Editing a minibinder against alanine racemase

The target is alanine racemase from Ligilactobacillus salivarius: MVIGRHRNTRAIISLEAIKHNVATQISKLKDGQSLFAVVKANAYGHGMIPVAKAAKEAGANGFCVAIIDEGIALRESGIKDPILILGVNPASEAVCMAKHDLSVAVGTLEFLTEAQKLLQEEKQRLKIHLALDTGMGRIGFRNTEDLKEAVDFIEKHSDQLKCEGVFTHFSTADSKDPAYFEKQSQKFDELVGVLKKKPKYIHQANSATALWHPNFEGNLVRMGISMYGLNPSGDMIDETWNLEPALSLESELVAVKEVEAGSSIGYGATYTSSQSEWIGTVPIGYADGWLRRMQGFKVLIDGQYCEIVGRVCMDQFMVRLPKKYDLGTKVTLIGENNGKVITAQDVANYADTIHYEIMCNITERVPRIYK

The starting binder is: RKFDFDDEDDLLRYKLILSMFEDMYVELSFNYKFFKDKYKNNLKSEEEKKKFKKKDKKYKKAFKKFFKRFKKFLSR

Structure prediction before any mutation:
């Protein structure tokens, strides 16, 4: 897919907002606690390299990625801080990860035994985060015997393997029962309690909120969606996070025409004007990730909410205007415009989804502009 | 829209969104746990008890709303 550089449709990323959000979280850490910035999936569509560099500038102690290639790209950009790969990887990649100084999540003894042989042959050492399975059907070590065996193996082969951390990723599989989450948390504490030497990092798959509470045992937060200025719960919990949204989605009017009463607008004639009115064309469509179901939603133009009329087409959609506007007039799909706001959460609510999906749907065809 | 799991891009997108629902659940669950822990040992007045019940009700509504959205996602 190509980048639409010759169209004034942009995802604008505020690096100052990223820095603010990271610095806000860091100000709440205790001595000895660390923050890793989660930049997987191209920083949730914001652009991995610029976001990672902004987070580092704001004081992030390391990074989390999903795949090896994301870690390599960070190293090639000059990042020297810890990088943890959270995804499942074959042991055949152990030497590659070690040579790039990447830490990796490991959930089986089989990985350790195979990786150790390859690392010994290449005279490499791999940093490990032991994944603990505190739920059903997840990856990781499930009981104290298996965990002890893995730790003993790592200690025996310390020339090739280093236990840098231990963590879990909580499961929602039986989430109807509130006790299920508590059971997973208690299981994590039990498993960690078996370790004779505690690793440098003890962390759960959760946000910085867990570190704000005095009874939390971890010393590393993986900062995800809140780094991008969005409420981790969406709109489900009314909390003030003092965070700044980093992403705006903006375009412009490329056509403006007056239509008469009875005119059908857009593909399939799903909208018919009831009176003479102005219709604008906005050059962003479902090939850019702006969903077809957004018909009837709103955009912002000159501080006015304007309705999307007709179906969203592949490359464009139409809006009803309160008056004639000039070509090139700014259209805000997500963000602030003359005192009014459309949030990613507002879009998600209309689309009956979560704000994560709205941001991740914006394709590479929409260039990211960093400020 | 429905995901086509034979399409590698759709499968990847599904897994990403699924992981983000999991992240939301964990965040909501930790916030609820810490809210309960904060008030468990320090409900001294009828006013404080009333504030606890109101916020507890908000959390229960939030979980119900989350699972409704999650169920819709899983049906895609």
């Amino acid at each position: 897919m190509v980048i639409g550089r010759h169209r004034n449709t942009r995802a604008i990323i505020s690096l100052e907002a990223i820095k603010h959000n990271v610095a806000t979280q860091i100000s709440k850490l205790k001595d000895g606690q660390s923050l890793f910035a989660v930049v997987k999936a191209n920083a949730y569509g914001h652009g991995m390299i610029p976001v990672a560099k902004a987070a580092k500038e704001a004081g992030a102690n390391g990074f989390c990625v999903a795949i090896i290639d994301e870690g390599i790209a960070l190293r090639e950009s000059g990042i020297k801080d810890p990088i943890l790969i959270l995804g499942v990887n074959p042991a055949s990649e152990a030497v590659c990860m070690a040579k790039h100084d990447l830490s990796v999540a490991v959930g089986t003894l089989e990985f350790l035994t195979e990786a150790q042989k390859l690392l010994q042959e290449e005279k490499q050492r791999l940093k490990i985060h032991l994944a603990l399975d505190t739920g059903m059907g997840r990856i990781g070590f499930r009981n104290t015997e298996d965990l002890k065996e893995a730790v003993d193996f790592i200690e025996k082969h310390s020339d090739q393997l280093k236990c840098e951390g231990v963590f879990t990723h909580f499961s929602t599989a039986d989430s109807k029962d509130p006790a299920y989450f508590e059971k997973q948390s208690q299981k994590f504490d039990e498993l960690v309690g078996v370790l004779k030497k505690k690793p440098k990092y003890i962390h759960q798959a959760n946000s910085a909120t867990a570190l704000w509470h005095p009874n939390f045992e971890g010393n590393l937060v993986r900062m995800g969606i809140s780094m991008y200025g969005l409420n981790p719960s969406g709109d489900m919990i009314d909390e003030t996070w003092n965070l700044e949204p980093a992403l705006s989605l903006e375009s412009e009017l490329v056509a403006v025409k007056e239509v008469e009463a009875g005119s059908s607008i857009g593909y399939g004639a799903t909208y018919t004007s009831s009176q003479s009115e102005w219709i604008g064309t906005v050059p962003i469509g479902y090939a850019d990730g702006w969903l077809r179901r957004m018909q009837g939603f709103k955009v912002l133009i000159d501080g006015q909410y304007c309705e999307i009329v007709g179906r969203v087409c592949m490359d464009q959609f139409m809006v009803r205007l309160p008056k004639k506007y000039d070509l090139g007039t700014k259209v805000t799909l997500i963000g602030e415009n003359n005192g009014k706001v459309i949030t990613a959460q507002d879009v998600a609510n209309y689309a009956d989804t979560i704000h994560y999906e709205i941001m991740c749907n914006i394709t590479e065809r929409v260039p990211r502009i960093y400020k | 829209r429905k995901f086509d799991f034979d399409d590698e891009d759709d499968l990847l997108r599904y897994k990403l969104i699924l992981s983000m629902f999991e992240d939301m659940y964990v965040e909501l669950s930790f916030n609820y746990k810490f809210f309960k822990d904060k008030y468990k040992n320090n409900l001294k007045s009828e006013e404080e008890k009333k504030k606890f019940k109101k916020k507890d009700k908000k959390y229960k509504k939030a979980f119900k709303k989350f699972f409704k959205r999650f169920k819709k996602f899983l049906s895609r």

All structures and binding effects here are computed rather than measured, and may be mistaken.

Are the binder edits p.Met20Phe, p.Val26Phe, p.Asn31Leu and p.Tyr59Phe together a help, a hindrance, or neither? A large predicted hindrance, so the starting design remains the incumbent. Beforehand, Met20 in the binder's first helix rests against target Tyr44, Tyr356 and Cys360, Val26 meets target Phe170, and second-helix Tyr59 meets target Ile237. The variant yields no reliable bound arrangement, so its contacts cannot identify a culprit.

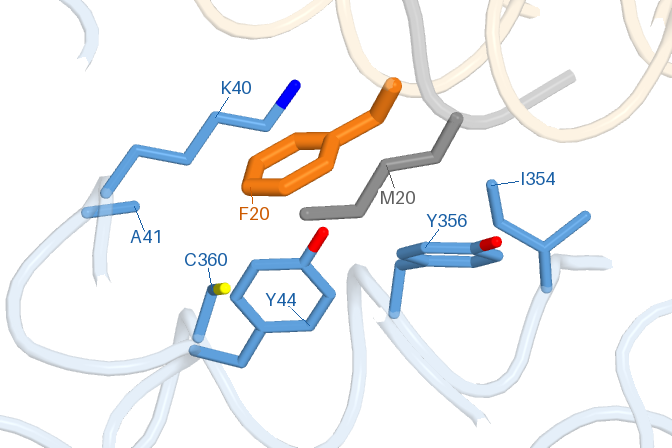
Binder p.Met20Phe is shown with the old side chain gray, the new one orange, and target residues including Tyr44, Tyr356 and Cys360 blue. In every panel, a dashed line is a polar contact in that particular model; the text counts only contacts that most of the models share.

Could p.Lys15Glu cost the binder some of its grip? No, the predicted grip stays about as before, and the incumbent stands. Neither side chain at this first-helix position keeps contact with the target, which probably explains why reversing the charge matters little.

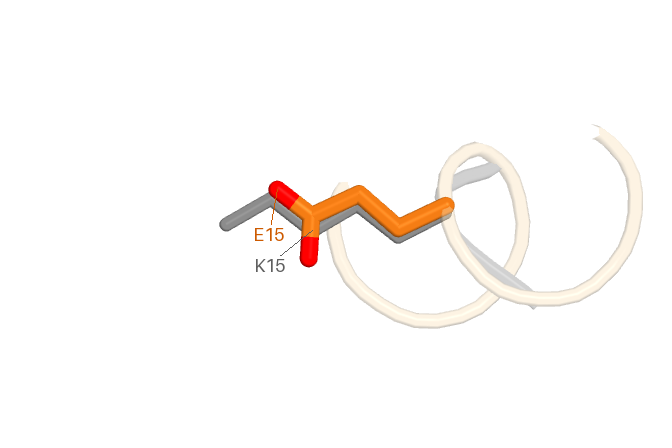
Binder p.Lys15Glu has no target residue close enough to draw.

How would you characterise the impact of p.Phe21Tyr on the bound state? The modelled bound state is stabilised, and the edit is kept. Both rings reach from the first helix to target Ile354, so tyrosine adds a hydroxyl while preserving the packing. Binder Glu27, Leu28 and Asn31 gain contacts with target Ser233, Met236 and Ile237 respectively, suggesting a better-seated helix.

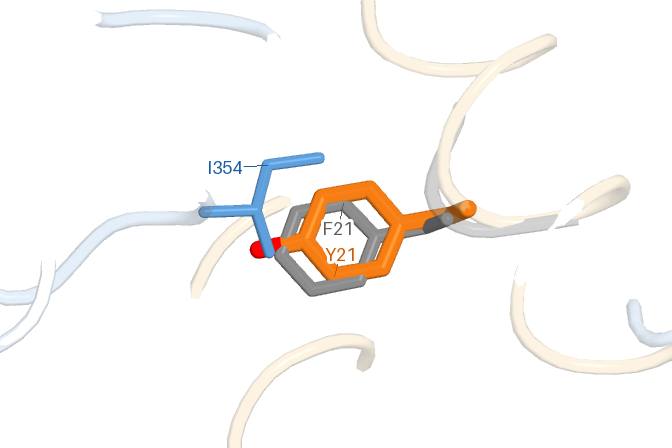
Binder p.Phe21Tyr appears beside target Ile354.

Would p.Asp23Ser, p.Asn31Gly, p.Lys72Tyr and p.Arg76Asn be a step backward? Yes, predicted binding worsens, and the incumbent stays. In the first helix, Ser23 loses aspartate's hydrogen bond to target Asn206, and Gly31 lets go of target Ile237. Near the binder's end, Lys72 and Arg76 give up salt bridges to target Asp352 and Glu357. Any of these losses could contribute.

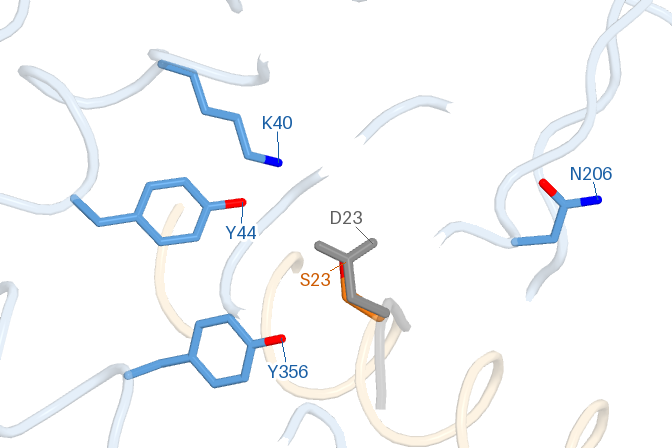
Binder p.Asp23Ser sits among target Lys40, Tyr44, Asn206 and Tyr356.

Up, down, or flat: where does binding go with p.Asn31Ser, p.Lys33Glu, p.Phe67Tyr and p.Arg69Tyr? Flat, by prediction, so none is kept. Binder Glu33 turns a salt bridge with target Glu182 into a meeting of like charges. On the second helix, however, Tyr67 hydrogen-bonds to the target backbone at Ala173 and Ser175, and Tyr69 to target Asp352. Gains and losses may cancel.

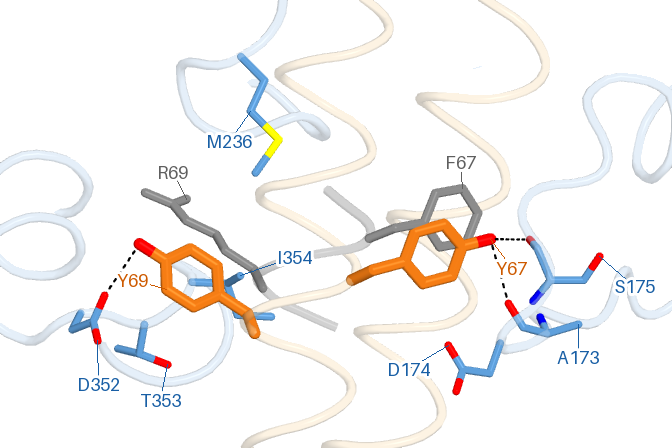
Binder p.Arg69Tyr and p.Phe67Tyr appear with target Ala173, Ser175, Asp352 and Thr353.

What is your verdict on p.Glu22Leu, p.Val26Glu, p.Asn31Met and p.Lys33Ile: help, hindrance, or neither? A predicted help, and all four first-helix edits enter the incumbent. Where valine simply touches target Phe170, Glu26 hydrogen-bonds to that residue's backbone and to target His169, and pairs with target Arg222. A carboxylate seems well suited to this polar site.

Binder Met31 keeps target Ile237 and adds Pro232 and Ser233. Leu22 and Ile33 trade salt bridges for packing, the former against target Arg138, the latter against target Thr172 and Phe181. The whole binder also shifts, and no single edit can claim the gain.

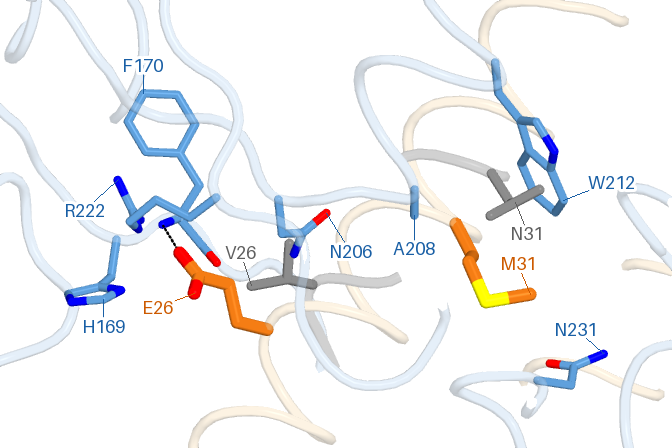
Binder p.Val26Glu and p.Asn31Met appear with target His169, Phe170, Trp212 and Arg222.

Could p.Glu26Lys, p.Phe30Ile, p.Tyr32Phe and p.Phe67Ser weaken the binder's grip? Yes, the predicted grip loosens greatly, and the edits are dropped. Binder Lys26 merely rests on target Thr172, abandoning glutamate's hydrogen bonds and salt bridge. A positive charge plausibly suits the neighbourhood of target Arg222 poorly. Ile30 still reaches target Phe170, but Ser67 loses target Ala173, so the blame may be shared.

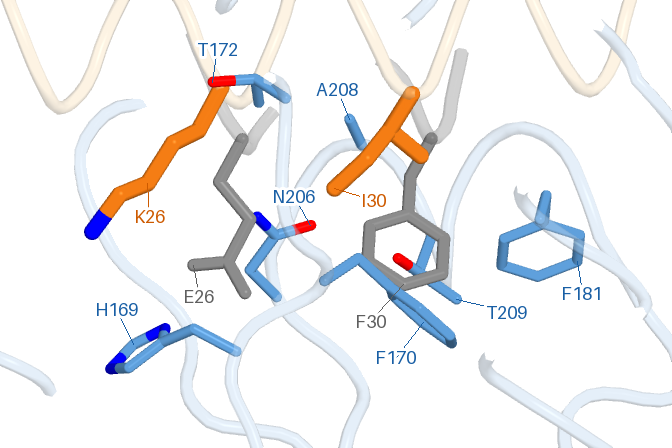
Binder p.Glu26Lys and p.Phe30Ile appear with target His169, Phe170, Thr172 and Asn206.

What do p.Glu26Asn, p.Glu27Asp, p.Met31Tyr and p.Phe63Met do to the bound state? It is predicted to be destabilised, so the incumbent holds. Neutral Asn26 keeps the backbone bond to target Phe170 but loses target His169 and Arg222, again suggesting that the acid matters. Shorter Asp27 loses its bond to target Ser207, while Tyr31 leaves target Pro232 and Ser233 for Trp212 and Glu239. Binder position 63 makes no lasting contact either way.

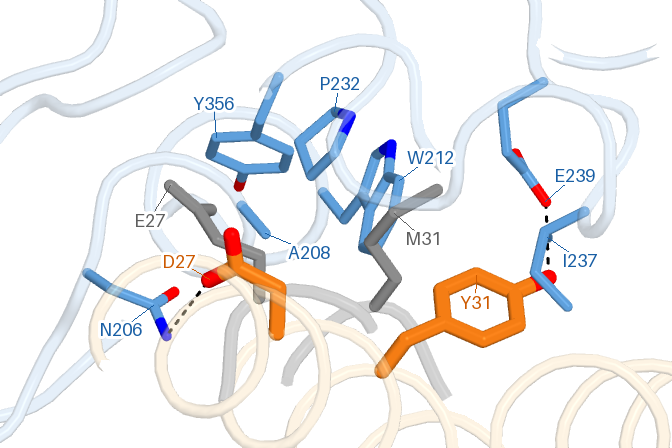
Binder p.Glu27Asp and p.Met31Tyr appear with target Trp212, Pro232, Ile237 and Glu239.

Would p.Glu27Leu, p.Asp37Glu, p.Tyr59Thr and p.Phe67Asn set this binder back? Yes, computed binding worsens sharply, and nothing carries forward. Leu27 still lies against target Pro232, but its hydrocarbon side chain cannot hydrogen-bond to target Ser207. Removing the second-helix rings at 59 and 67 also forfeits their packing with target Ile237 and Ala173. Both polar and nonpolar losses may count.

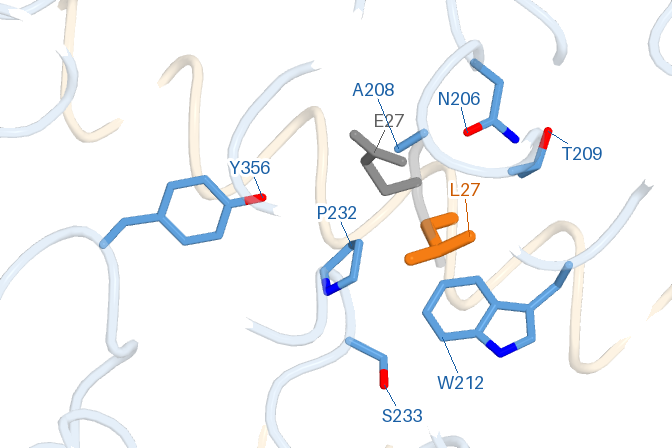
Binder p.Glu27Leu sits near target Asn206, Thr209 and Pro232.

Does p.Lys58Gln send binding up or down, or leave it flat? The prediction is flat, and the incumbent is unchanged. Lysine and glutamine alike only graze target Ile237 from the second helix, so there seems little to gain or lose.

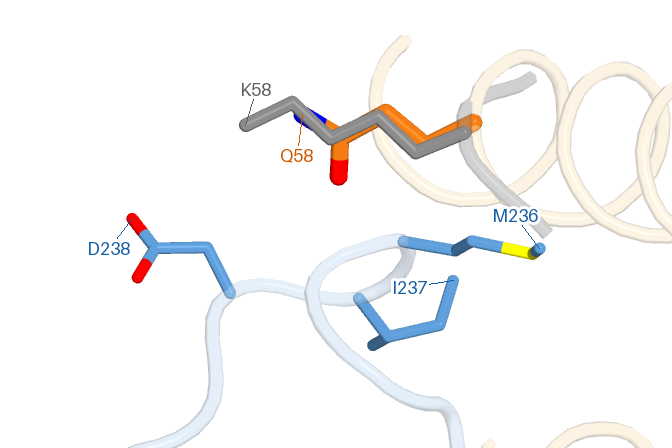
Binder p.Lys58Gln appears with target Met236, Ile237 and Asp238.

Would you judge p.Met20Leu, p.Phe30Gln, p.Lys38Glu and p.Lys58Gln a help, a hindrance, or neither? A help to predicted binding, and this variant becomes the incumbent. Leu20 keeps target Tyr356 and Cys360 and adds Tyr44. Gln30, also on the first helix, preserves the contact with target Phe170 while hydrogen-bonding to the backbone of target Gln204, which a phenyl ring cannot do. These two are the likelier contributors, since Glu38 only brushes target His213 and p.Lys58Gln alone changes little.

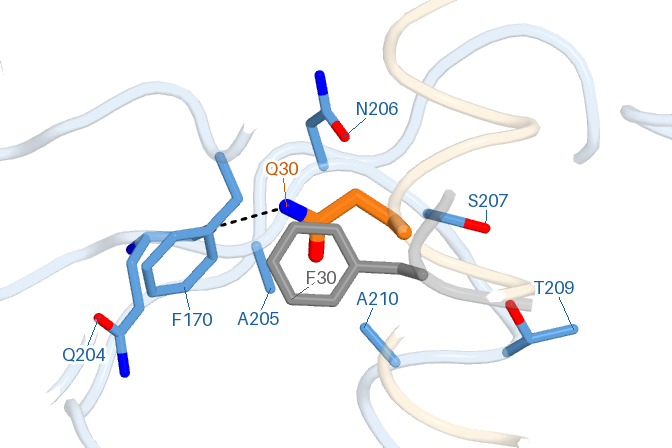
Binder p.Phe30Gln sits near target Phe170, Gln204 and Asn206.

Might p.Met31Arg, p.Asn41Val, p.Lys65Gly and p.Arg69Ile cost some grip? Yes, the modelled grip is far looser, and the incumbent stays. Arg31 gains a salt bridge to target Glu239 but sheds methionine's packing with target Ser233, Ile237 and Trp241. Gly65 and Ile69 lose salt bridges to target Asp235 and Asp352, and glycine may also weaken the second helix. Binder position 41 stays clear of the target.

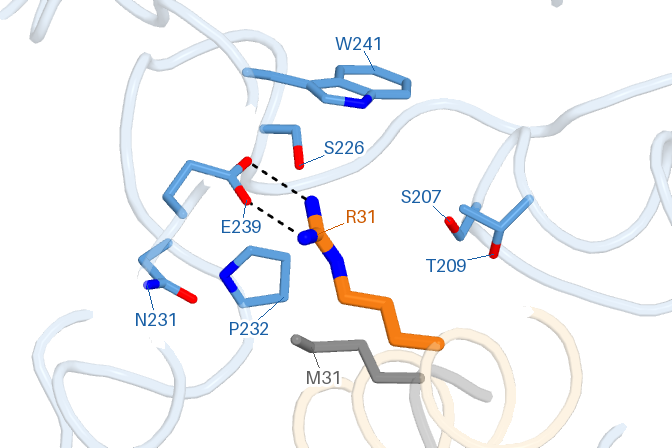
Binder p.Met31Arg appears with target Pro232, Glu239 and Trp241.

How does p.Phe34Gly affect the bound state? It is essentially unaltered in the prediction, and the edit is not kept. Phe34, on the first helix, lies against target Ala210 and His213, whereas glycine scarcely reaches the latter. New hydrogen bonds from binder Glu26 and Glu27 to target Asn206 and Ala208 may compensate, or the ring may simply contribute little.

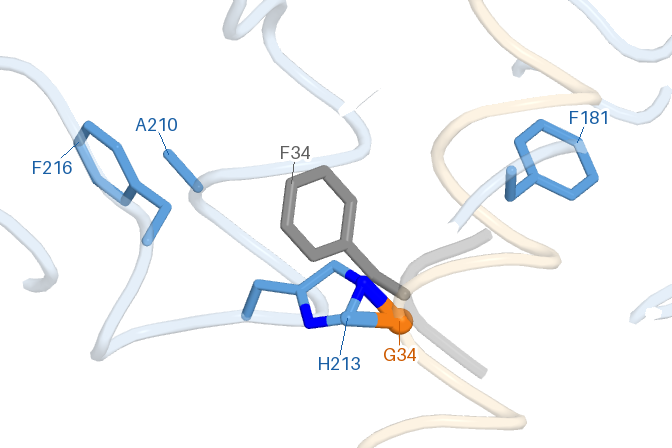
Binder p.Phe34Gly appears with target Phe181, Ala210, His213 and Phe216.

Are p.Leu28Phe, p.Lys61Glu, p.Lys65His and p.Lys72Ser a step backward? Yes, expected binding is much worse, so the incumbent remains. First-helix Phe28 keeps target Ser233 and adds Ile237, but His65 and Ser72 lose salt bridges to target Asp235 and Asp352, and the binder shifts. With Glu61 also replacing a lysine, the second helix may be less suited to these acidic target loops.

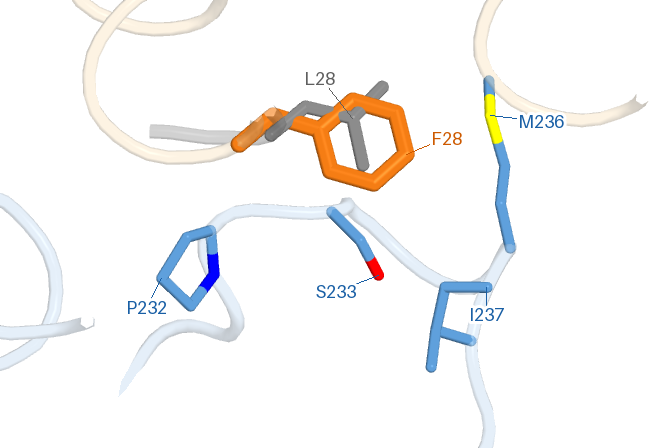
Binder p.Leu28Phe sits near target Pro232, Ser233, Met236 and Ile237.

Up, down, or flat: how does binding respond to p.Leu20Phe, p.Glu27Asp, p.Leu28Ala and p.Asp37Glu? Flat, as computed, leaving the incumbent in place. The binder repositions, yet Phe20 keeps leucine's partners and Ala28 still reaches target Ser233. Asp27 hydrogen-bonds to target Asn206 instead of Ser207, while Glu37 largely withdraws from target Phe181 and His213. Binder Phe20, Asp27 and Glu37 all appear in earlier losing rounds, so their effects there may depend on the accompanying residues.

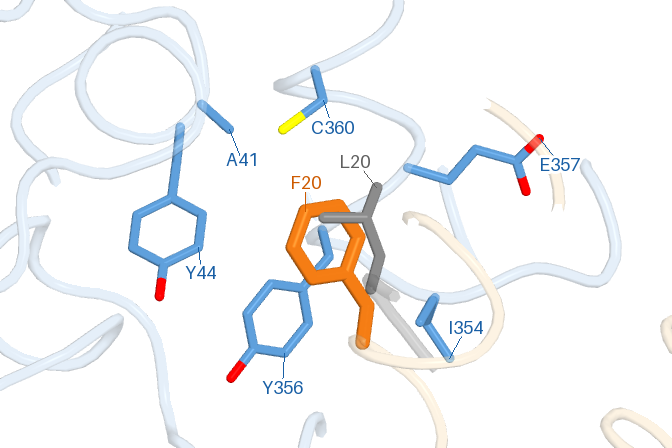
Binder p.Leu20Phe sits among target Tyr44, Tyr356 and Cys360.

Help, hindrance, or neither: what do you make of p.Leu20Gln, p.Lys55Arg, p.Phe63Lys and p.Lys65Gln? A severe predicted hindrance, and the edits are discarded. Gln20 brings a polar amide to a largely hydrophobic patch and loses target Tyr44, while Gln65 loses the salt bridge to target Asp235. Arg55 only skims the target, and a new hydrogen bond from Lys63 to target Thr172 apparently cannot compensate.

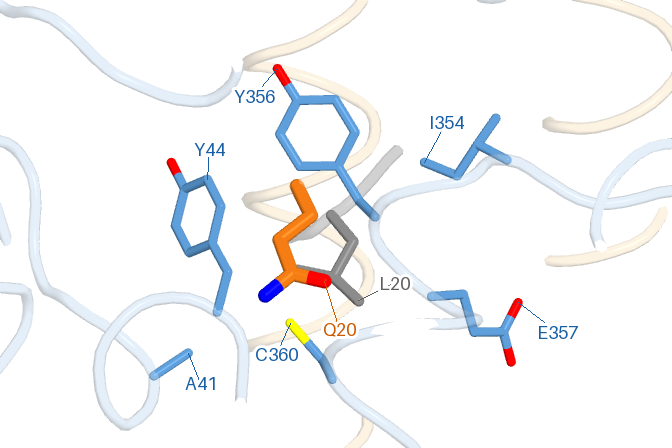
Binder p.Leu20Gln appears with target Tyr44, Tyr356 and Cys360.

The best design, predicted to bind far better than the start, carries p.Met20Leu, p.Phe21Tyr, p.Glu22Leu, p.Val26Glu, p.Phe30Gln, p.Asn31Met, p.Lys33Ile, p.Lys38Glu and p.Lys58Gln.

Its sequence is: RKFDFDDEDDLLRYKLILSLYLDMYEELSQMYIFFKDEYKNNLKSEEEKKKFKKKDKQYKKAFKKFFKRFKKFLSR

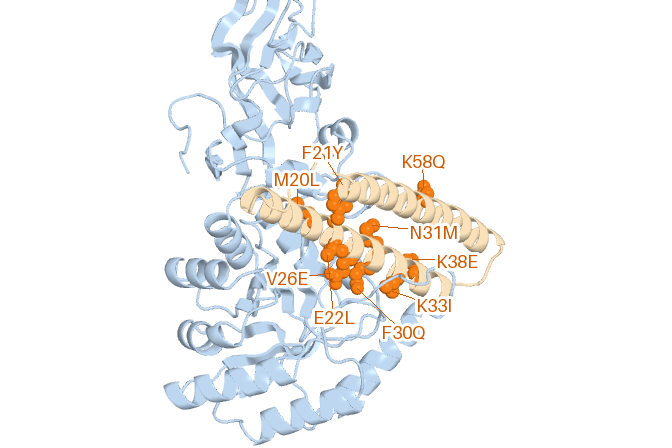
The final complex shows the target pale blue, the binder pale orange, and side chains that differ from the start as orange spheres.

On the binder's first helix, the predictions favor a hydrophobic residue at 20 against target Tyr44, Tyr356 and Cys360, and tyrosine at 21, which meets target Ile354 and ultimately hydrogen-bonds to target Thr353. Methionines at 24 and 31 pack around target Ser233, and isoleucine at 33 meets target Phe181. Among these, polar partners are favored: glutamate at 26 for target His169 and Arg222, an acid at 27 for target Ser207 or Asn206, and glutamine at 30 for the backbone of target Gln204. The retained Asp23 pairs with target Lys40.

On the second helix, the predictions favor lysines at 65 and 72, facing target Asp235 and Asp352, and a hydrogen-bonding residue such as arginine at 69. Binder positions 15, 34 and 58 tolerate the single edits tried. Only Tyr21 shows its benefit in isolation, so the other preferences are inferred from contacts and grouped edits. On that evidence, the predictions favor avoiding a polar residue at 20, loss of the acids at 23, 26 and 27, and removal of the lysines that face the target's aspartates.